# Shaping a minibinder against a bacterial Ferredoxin III

The site on Ferredoxin III poses a problem of mixed chemistry. Valines, a proline, an isoleucine and a tryptophan offer nonpolar surface, but they lie among charged side chains, and much of the site is loop. An 82-residue helical minibinder has to cover the greasy parts while accommodating their polar neighbours.

Target sequence: MDAENVFTGATRGGTKWIPQFAIELDESTCIGCGRCYKVCPRDVLTIVQRAMDDSADFDDDDDDDFDDDEDDSDNSFMTLSNPMDCIGCEACSRVCPKKCFTHAPEPLAA

Starting binder: GKYDELADALKEAVEVILENFDDEDELEAVAEIFIDAWKDKFRENGLAKEFKEVAEEASEIASKYGDKGDIVIEILEDIASQ

Predicted starting complex, target first:
């Protein structure tokens, strides 16, 4: 496999760049902050709730506004539900405080 | 609604790339692909005509970032005018 056999893009000015697609997200390290989800313009990521027995069930909505105090709690995580929609911009990795993402170029080998 | 959700998200996303990409050539490449993808997301949600207004709001945010902001503003204006 040669070193240049990957998907490449070009800017409108003709500068080549190599998109770095999200190929892995470490769900155990993720704190569920959602910054990657909010910044992503595609449907690459999905928020998943952890099944935890510590506090009120996450579907037991006694008011719906207790959330801000627990933003950094480990009650949810992100998953790569549609990695094929990724555009390779790395914004999600740049914003992630726990460095949960692995990125790579897309091979063209068939 | 969906407009408010996407408008807030685009404005935050523009801040993210401005704060996290310091190389102007890298910023230009990423911002071009990124903003074009956001335009598609607005279109897919039935908000194609609203994208221009939100892009103008995002440009106001980018104006706070000096030379990097100017790069992003030009890309926002170019893509929104298409």
């Amino acid at each position: 496999m040669d070193a240049e056999n990957v998907f490449t893009g070009a800017t409108r000015g003709g500068t080549k760049w190599i998109p770095q697609f999200a190929i892995e997200l470490d769900e155990s390290t993720c704190i569920g902050c959602g910054r990657c989800y909010k910044v992503c313009p595609r449907d690459v990521l999905t928020i998943v709730q952890r099944a935890m027995d510590d506090s009120a069930d996450f579907d037991d909505d006694d008011d719906d506004d207790f959330d801000d105090d627990e933003d950094d709690s480990d009650n949810s995580f992100m998953t790569l539900s549609n990695p094929m929609d990724c555009i390779g911009c790395e914004a999600c990795s740049r914003v992630c405080p726990k460095k949960c993402f692995t990125h790579a170029p897309e091979p063209l080998a068939a | 609604g969906k407009y408010d959700e996407l408008a807030d998200a685009l404005k935050e996303a523009v801040e993210v790339i401005l704060e996290n990409f310091d190389d102007e050539d890298e910023l230009e490449a990423v911002a071009e692909i990124f903003i074009d993808a956001w335009k598609d997301k607005f279109r897919e949600n039935g908000l194609a005509k609203e994208f221009k207004e939100v892009a103008e709001e995002a440009s106001e945010i980018a104006s706070k970032y000096g030379d990097k902001g100017d790069i992003v503003i030009e890309i926002l204006e170019d893509i929104a005018s298409q």

Every structure and every binding outcome described here is computed, not measured. Each design mutates the incumbent, the best binder so far, and is compared with it. At the outset, the binder's first helix lies along target Lys38, Val39, Arg94 and Val95, while its second runs from target Thr11, Arg12 and Trp17 across Ile87 and Cys89 to Pro41.

## 1. A9K and Q82M

The A9K and Q82M mutations are predicted to compromise affinity for the target. In the first helix, binder Lys9 touches target Lys38 as alanine did, but brings a positive charge beside another. At the binder's C-terminus, Met82 cannot keep the glutamine's hydrogen bond to target Arg12. Either change could be responsible, and the starting binder remains the incumbent.

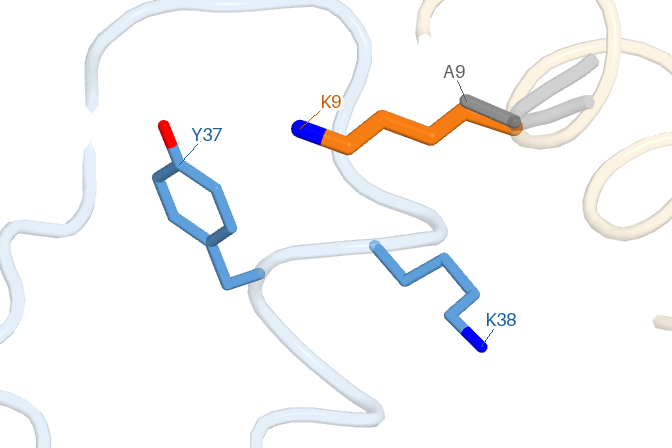
A9K is shown near target Tyr37 and Lys38, with the old side chain gray, the new one orange and target residues blue. These views use one predicted model apiece and draw its polar contacts as dashes; the discussion ignores those that don't recur across predictions.

## 2. A9G, N20S, D25N and F34L

The binder with A9G, N20S, D25N and F34L should bind the target more avidly than the incumbent. In the second helix, binder Phe34 spanned target Val39, Pro41, Cys89 and Ala91, whereas leucine meets only Pro41. Binder Ser20 preserves the backbone hydrogen bond with target Arg94, Asn25 picks up target Thr15, and Gly9 merely grazes target Lys38 and Val39.

Binder Val16 now reaches target Arg94 and Ile33 reaches target Cys89, although Glu26 loses its salt bridge to Arg94. Smaller side chains may let the helices settle more comfortably, but no single mutation can be credited. All four are carried forward.

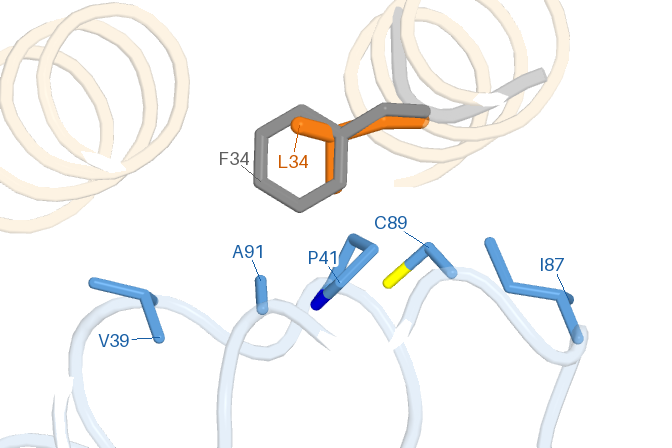
F34L is shown with target Val39, Pro41, Ile87, Cys89 and Ala91.

## 3. S20F and L34V

Here S20F and L34V lower predicted binding. Binder Phe20, at the end of the first helix, rests against target Arg94 without the backbone hydrogen bond. The shorter Val34 trades target Pro41 for Cys89, which binder Ile33 no longer touches. The lost bond and the lost reach are both plausible costs, and the incumbent stays.

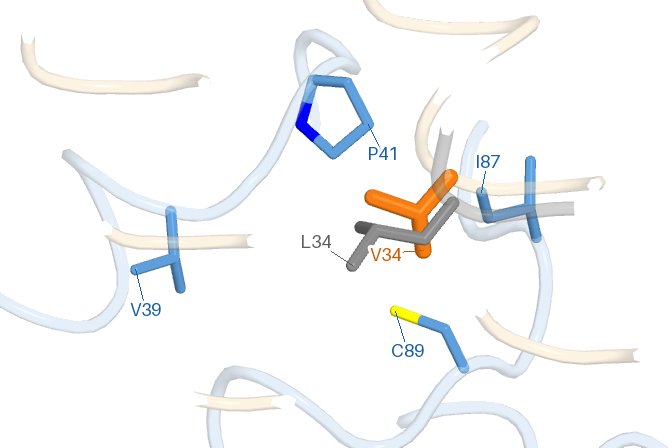
L34V is shown with target Val39, Pro41, Ile87 and Cys89.

## 4. F21E and W38V

According to the prediction, the F21E and W38V variant binds worse than the incumbent. Binder Trp38 covered target Val39 and Pro41 and donated a hydrogen bond to the Val39 backbone. Valine has no side-chain donor and scarcely reaches Pro41. In the binder's loop, Glu21 replaces phenylalanine's contact with target Arg94 with a salt bridge, which apparently cannot make up for the lost aromatic surfaces. Neither mutation is kept.

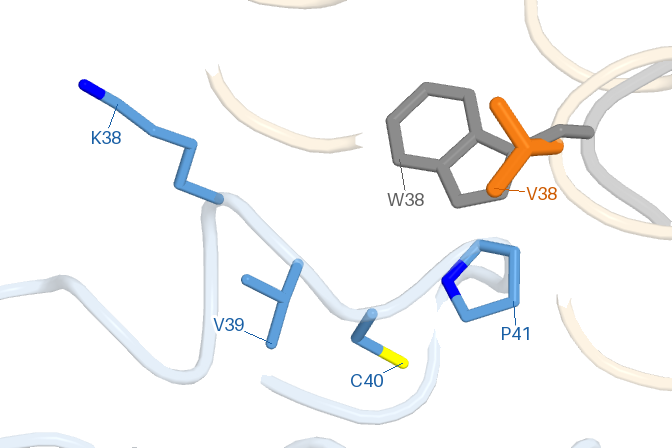
W38V is shown with target Lys38, Val39, Cys40 and Pro41.

## 5. A29G and I33V

The binder is changed by A29G and I33V, and the computed result is enhanced binding. Both trim the face of the second helix that meets target Trp17. Binder Gly29 only brushes that ring, which alanine leaned against. Val33 holds target Trp17 and Ile87 but gives up Cys89, now contacted by binder Leu34, while binder Phe21 gains target Glu90.

Glycine usually costs helix stability, so the gain may reflect a closer fit where room is scarce. This design becomes the incumbent.

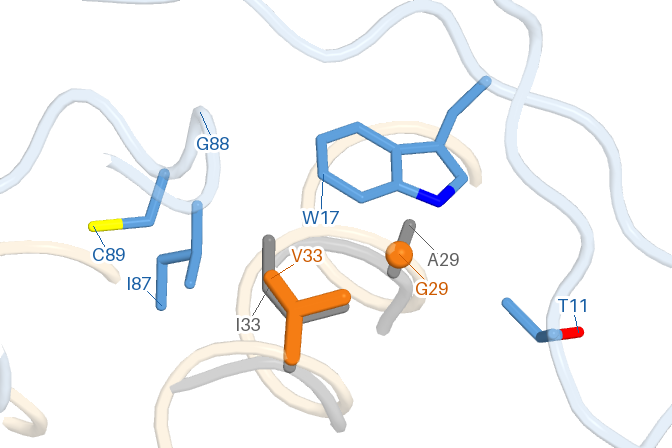
I33V and A29G are shown with target Thr11, Trp17, Ile87, Gly88 and Cys89.

## 6. L34F and K41R

The model says L34F and K41R greatly weaken the interface. Binder Phe34 reaches the same target residues as leucine, Pro41 and Cys89. Binder Arg41 exchanges lysine's hydrogen bond to the target Cys40 backbone for bonds to the backbone of Pro41 and Arg42, and adds a salt bridge to Asp43.

However, binder Trp38 loses its hydrogen bond to target Val39. The bulkier pair may displace the helix enough to outweigh the new polar contacts. The incumbent is unchanged.

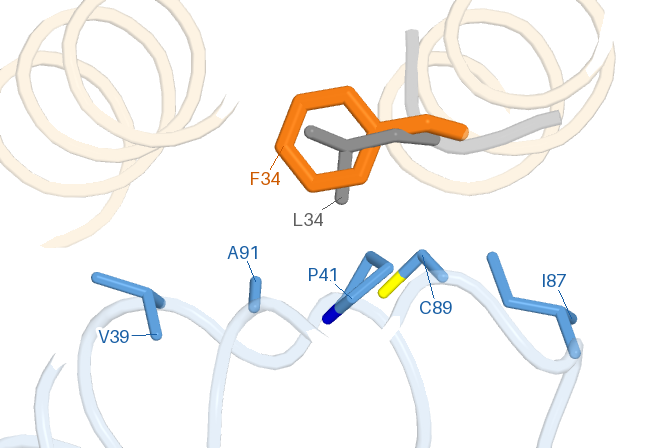
L34F is shown with target Val39, Pro41, Ile87, Cys89 and Ala91.

## 7. E12L and D70K

The E12L and D70K mutations boost predicted affinity. Binder Glu12 formed salt bridges with target Arg35 and Lys38. Leucine gives these up while still lying against target Lys38 and Val39. Exposed salt bridges often contribute little, and leucine may better suit the valine and the lysine's hydrocarbon stem.

Binder residue 70, in the fourth helix, makes no lasting contact with the target before or after, though an indirect effect is possible. Both mutations enter the incumbent.

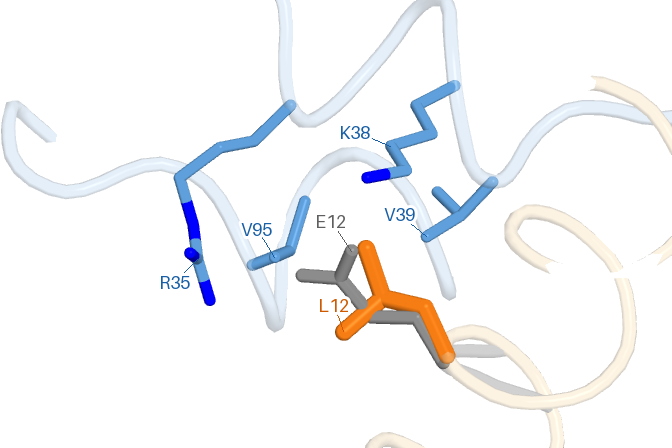
E12L is shown with target Arg35, Lys38, Val39 and Val95.

## 8. N25D and G29A

With N25D and G29A, the binder should bind less avidly than the incumbent. Both restore starting residues. Binder Asp25 touches target Thr15 as asparagine did, and Ala29 again meets target Trp17, while binder Ala13 loses target Val39. The added methyl group may shift how the binder sits, although the new charge could also matter. The incumbent stands.

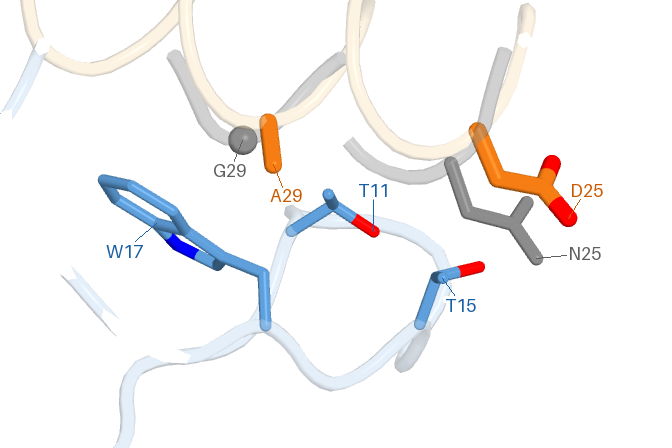
G29A and N25D are shown with target Thr11, Thr15 and Trp17.

## 9. S20N and G29A

Here S20N and G29A sharply lower modelled binding. Binder Asn20 makes the same contacts with target Arg94 as serine. Ala29 once more meets target Trp17, and binder Ala13 again leaves target Val39. Design 8 shares G29A and suffers less, which suggests that S20N costs more than N25D, though the contacts at position 20 do not show why. Both mutations are dropped.

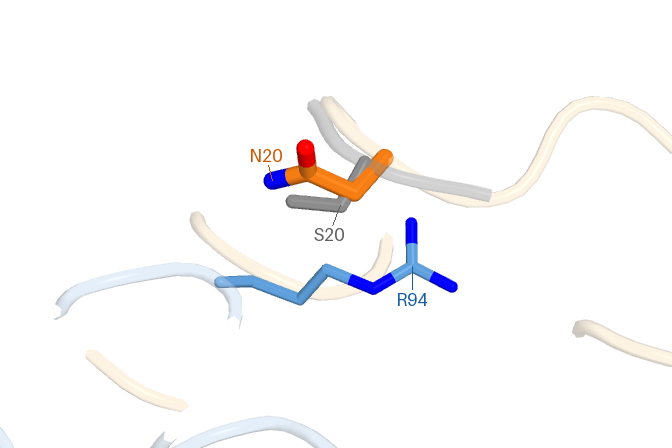
S20N is shown with target Arg94.

## 10. E26S and K41I

The prediction has the E26S and K41I variant binding worse than the incumbent. Binder Ser26 removes a negative charge that sat near target Glu90 and makes only glancing contact with target Trp17. Binder Ile41 lies against target Pro41, as lysine did. Relieving a repulsion would ordinarily help, so the contacts leave this result unexplained. The incumbent is retained.

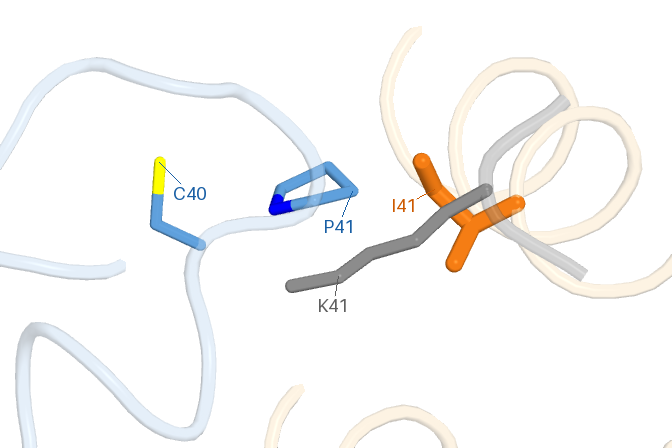
K41I is shown with target Cys40 and Pro41.

## 11. S20Q and Q82W

The binder is changed by S20Q and Q82W, and a large impairment of binding is predicted. Binder Gln20 keeps the backbone hydrogen bond with target Arg94, while Trp82 loses glutamine's faint contact with target Arg12. Binder Ala13 also parts from target Val39. A longer side chain at position 20 may nudge the first helix away, but the tryptophan's share is unknown. Neither is adopted.

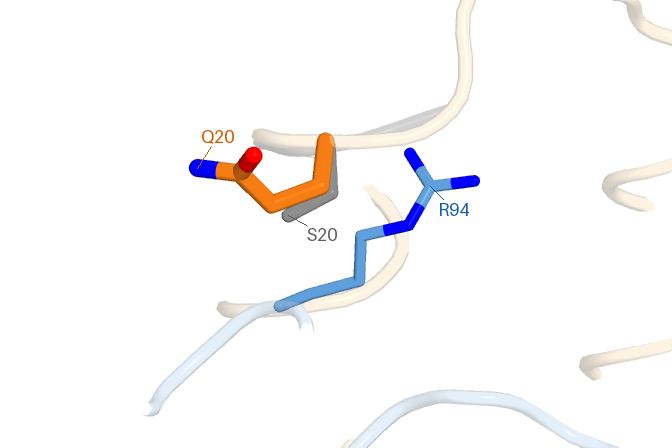
S20Q is shown with target Arg94.

## 12. S20E, E28K, L34K and Q82K

In the model, S20E, E28K, L34K and Q82K severely weaken the interface. Binder Glu28 hydrogen-bonded to target Thr11 and Thr15, and lysine engages neither. Binder Lys34 brings a charge against target Pro41 and Cys89 and bonds to the Val39 backbone, which binder Trp38 ceases to do.

Binder Glu20 retains serine's contacts with target Arg94, and Lys82 stays clear of the target. Lost hydrogen bonds and a charge in a nonpolar patch are likely costs, and the incumbent stays.

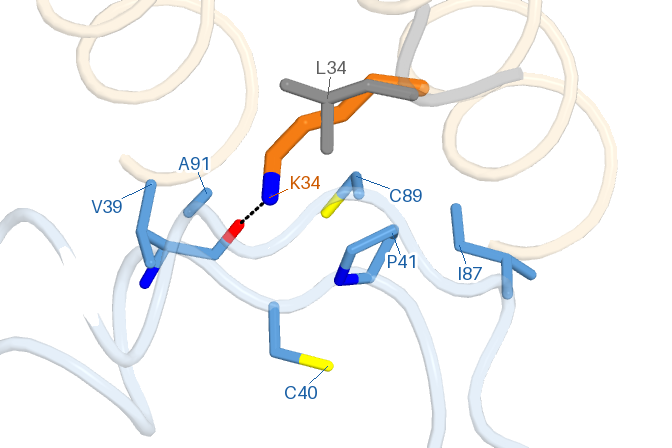
L34K is shown with target Val39, Cys40, Pro41, Ile87, Cys89 and Ala91.

## 13. L12V and S20D

The L12V and S20D mutations are expected to compromise affinity. Binder Val12 still touches target Val39 but falls short of Lys38, which now pairs with binder Asp8. Binder Asp20 gains a salt bridge to target Arg94 and loses the backbone hydrogen bond. The new ion pairs seem a poor exchange for that bond and leucine's reach. The incumbent remains.

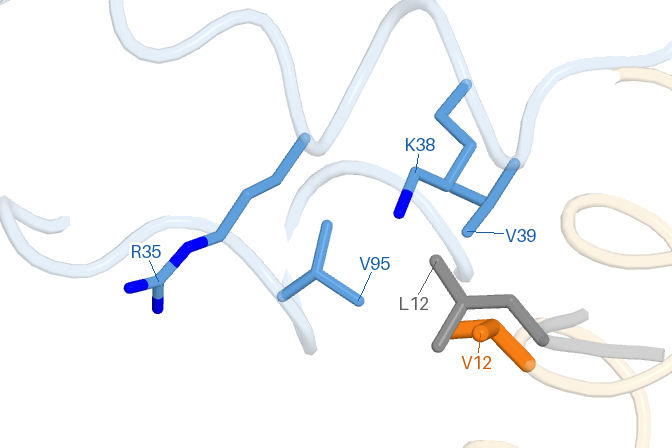
L12V is shown with target Arg35, Lys38, Val39 and Val95.

## 14. F21E and E32R

The binder with F21E and E32R should bind far less avidly than the incumbent. Binder Glu32 lay against target Thr11 and Arg12 and hydrogen-bonded to the Arg12 backbone. Arginine loses all of this and places a positive charge beside Arg12, a probable source of repulsion. As in design 4, binder Glu21 pairs with target Arg94, and Ser20 loses its backbone bond there. Both mutations are discarded.

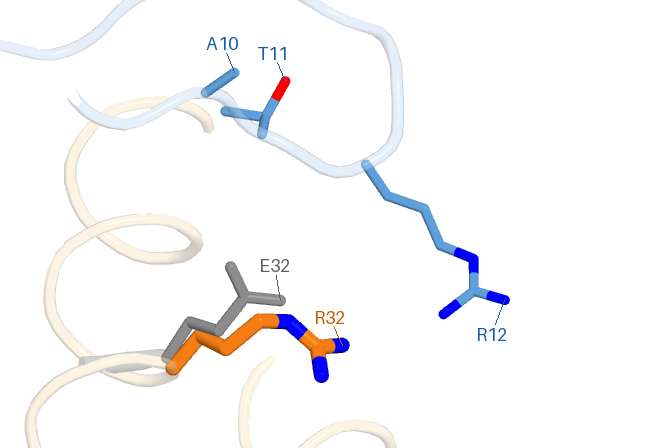
E32R is shown with target Ala10, Thr11 and Arg12.

## 15. G29L and E32A

Here G29L and E32A steeply lower predicted binding. Binder Leu29 touches target Thr11, Thr15 and Trp17, but binder Asn25 loses Thr15 and Val30 loses Trp17, as though leucine were propping the helix away. Binder Ala32 abandons glutamate's hold on target Thr11 and Arg12. Crowding and the missing anchor may both contribute, and the incumbent is kept.

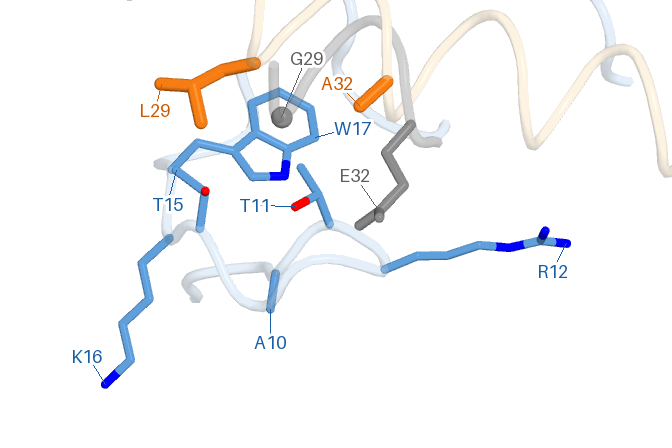
G29L and E32A are shown with target Thr11, Arg12, Thr15 and Trp17 and their neighbours.

## 16. L12E, G29A, W38F and E56D

According to the prediction, the L12E, G29A, W38F and E56D variant binds much worse than the incumbent. Binder Phe38 still covers target Val39 and Pro41 but lacks the indole NH that bonded to the Val39 backbone. Binder Glu12 regains a salt bridge to target Arg35 while losing Lys38, Ala29 returns to target Trp17, and Asp56 lies away from the interface. Several small costs may be accumulating, and none of the mutations is kept.

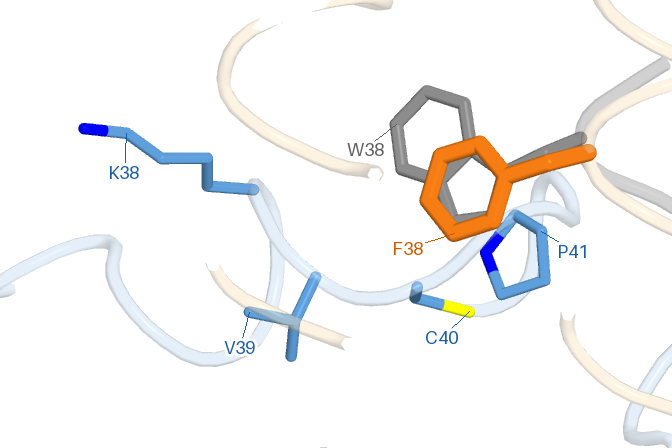
W38F is shown with target Lys38, Val39, Cys40 and Pro41.

## The resulting binder

Design 7 is the best overall, carrying A9G, E12L, N20S, D25N, A29G, I33V, F34L and D70K. It is predicted to bind far better than the starting binder, and its interface is modelled with confidence.

Final binder: GKYDELADGLKLAVEVILESFDDENELEGVAEVLIDAWKDKFRENGLAKEFKEVAEEASEIASKYGDKGKIVIEILEDIASQ

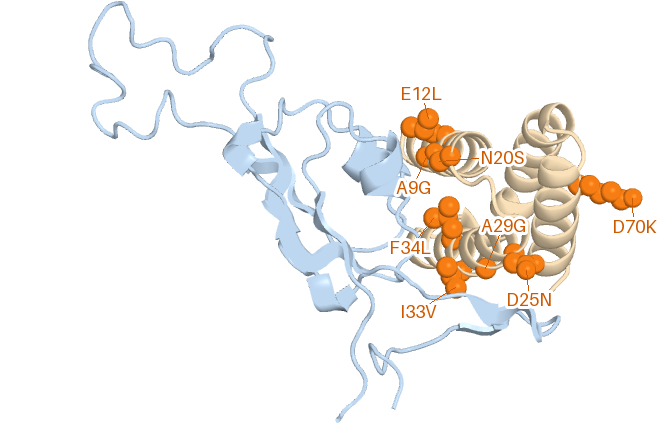
The final complex is shown with the target pale blue, the binder pale orange and side chains that differ from the start as orange spheres.

## What this target wants

Because the mutations come in groups, preferences at individual positions are inferences. Along the binder's first helix, the predictions favor leucine at 12 over target Lys38 and Val39, supported by Ala13 and Val16. At target Arg94 they favor a small Ser20, with its backbone hydrogen bond, followed by the aromatic Phe21. Every design that replaces that serine with a larger residue fares worse.

Along the second helix, they favor a low profile over target Trp17, with Gly29 and Val33, and a medium-sized nonpolar Leu34 against target Pro41 and Cys89. Polar anchors flank this patch. Binder Glu28 and Glu32 hold target Thr11, Thr15 and Arg12, with Asp78 also pairing with Arg12. At the other end, binder Trp38 provides both nonpolar cover and a hydrogen bond to the target Val39 backbone, and Lys41 lies against target Pro41.

The predictions argue against bulk at binder positions 20 and 29, an aromatic ring or a charge at 34, positive charge at 28 or 32, and the loss of Trp38. Extra salt bridges are no guarantee of improvement, and this site appears to reward close fit and hydrogen bonds involving the backbone.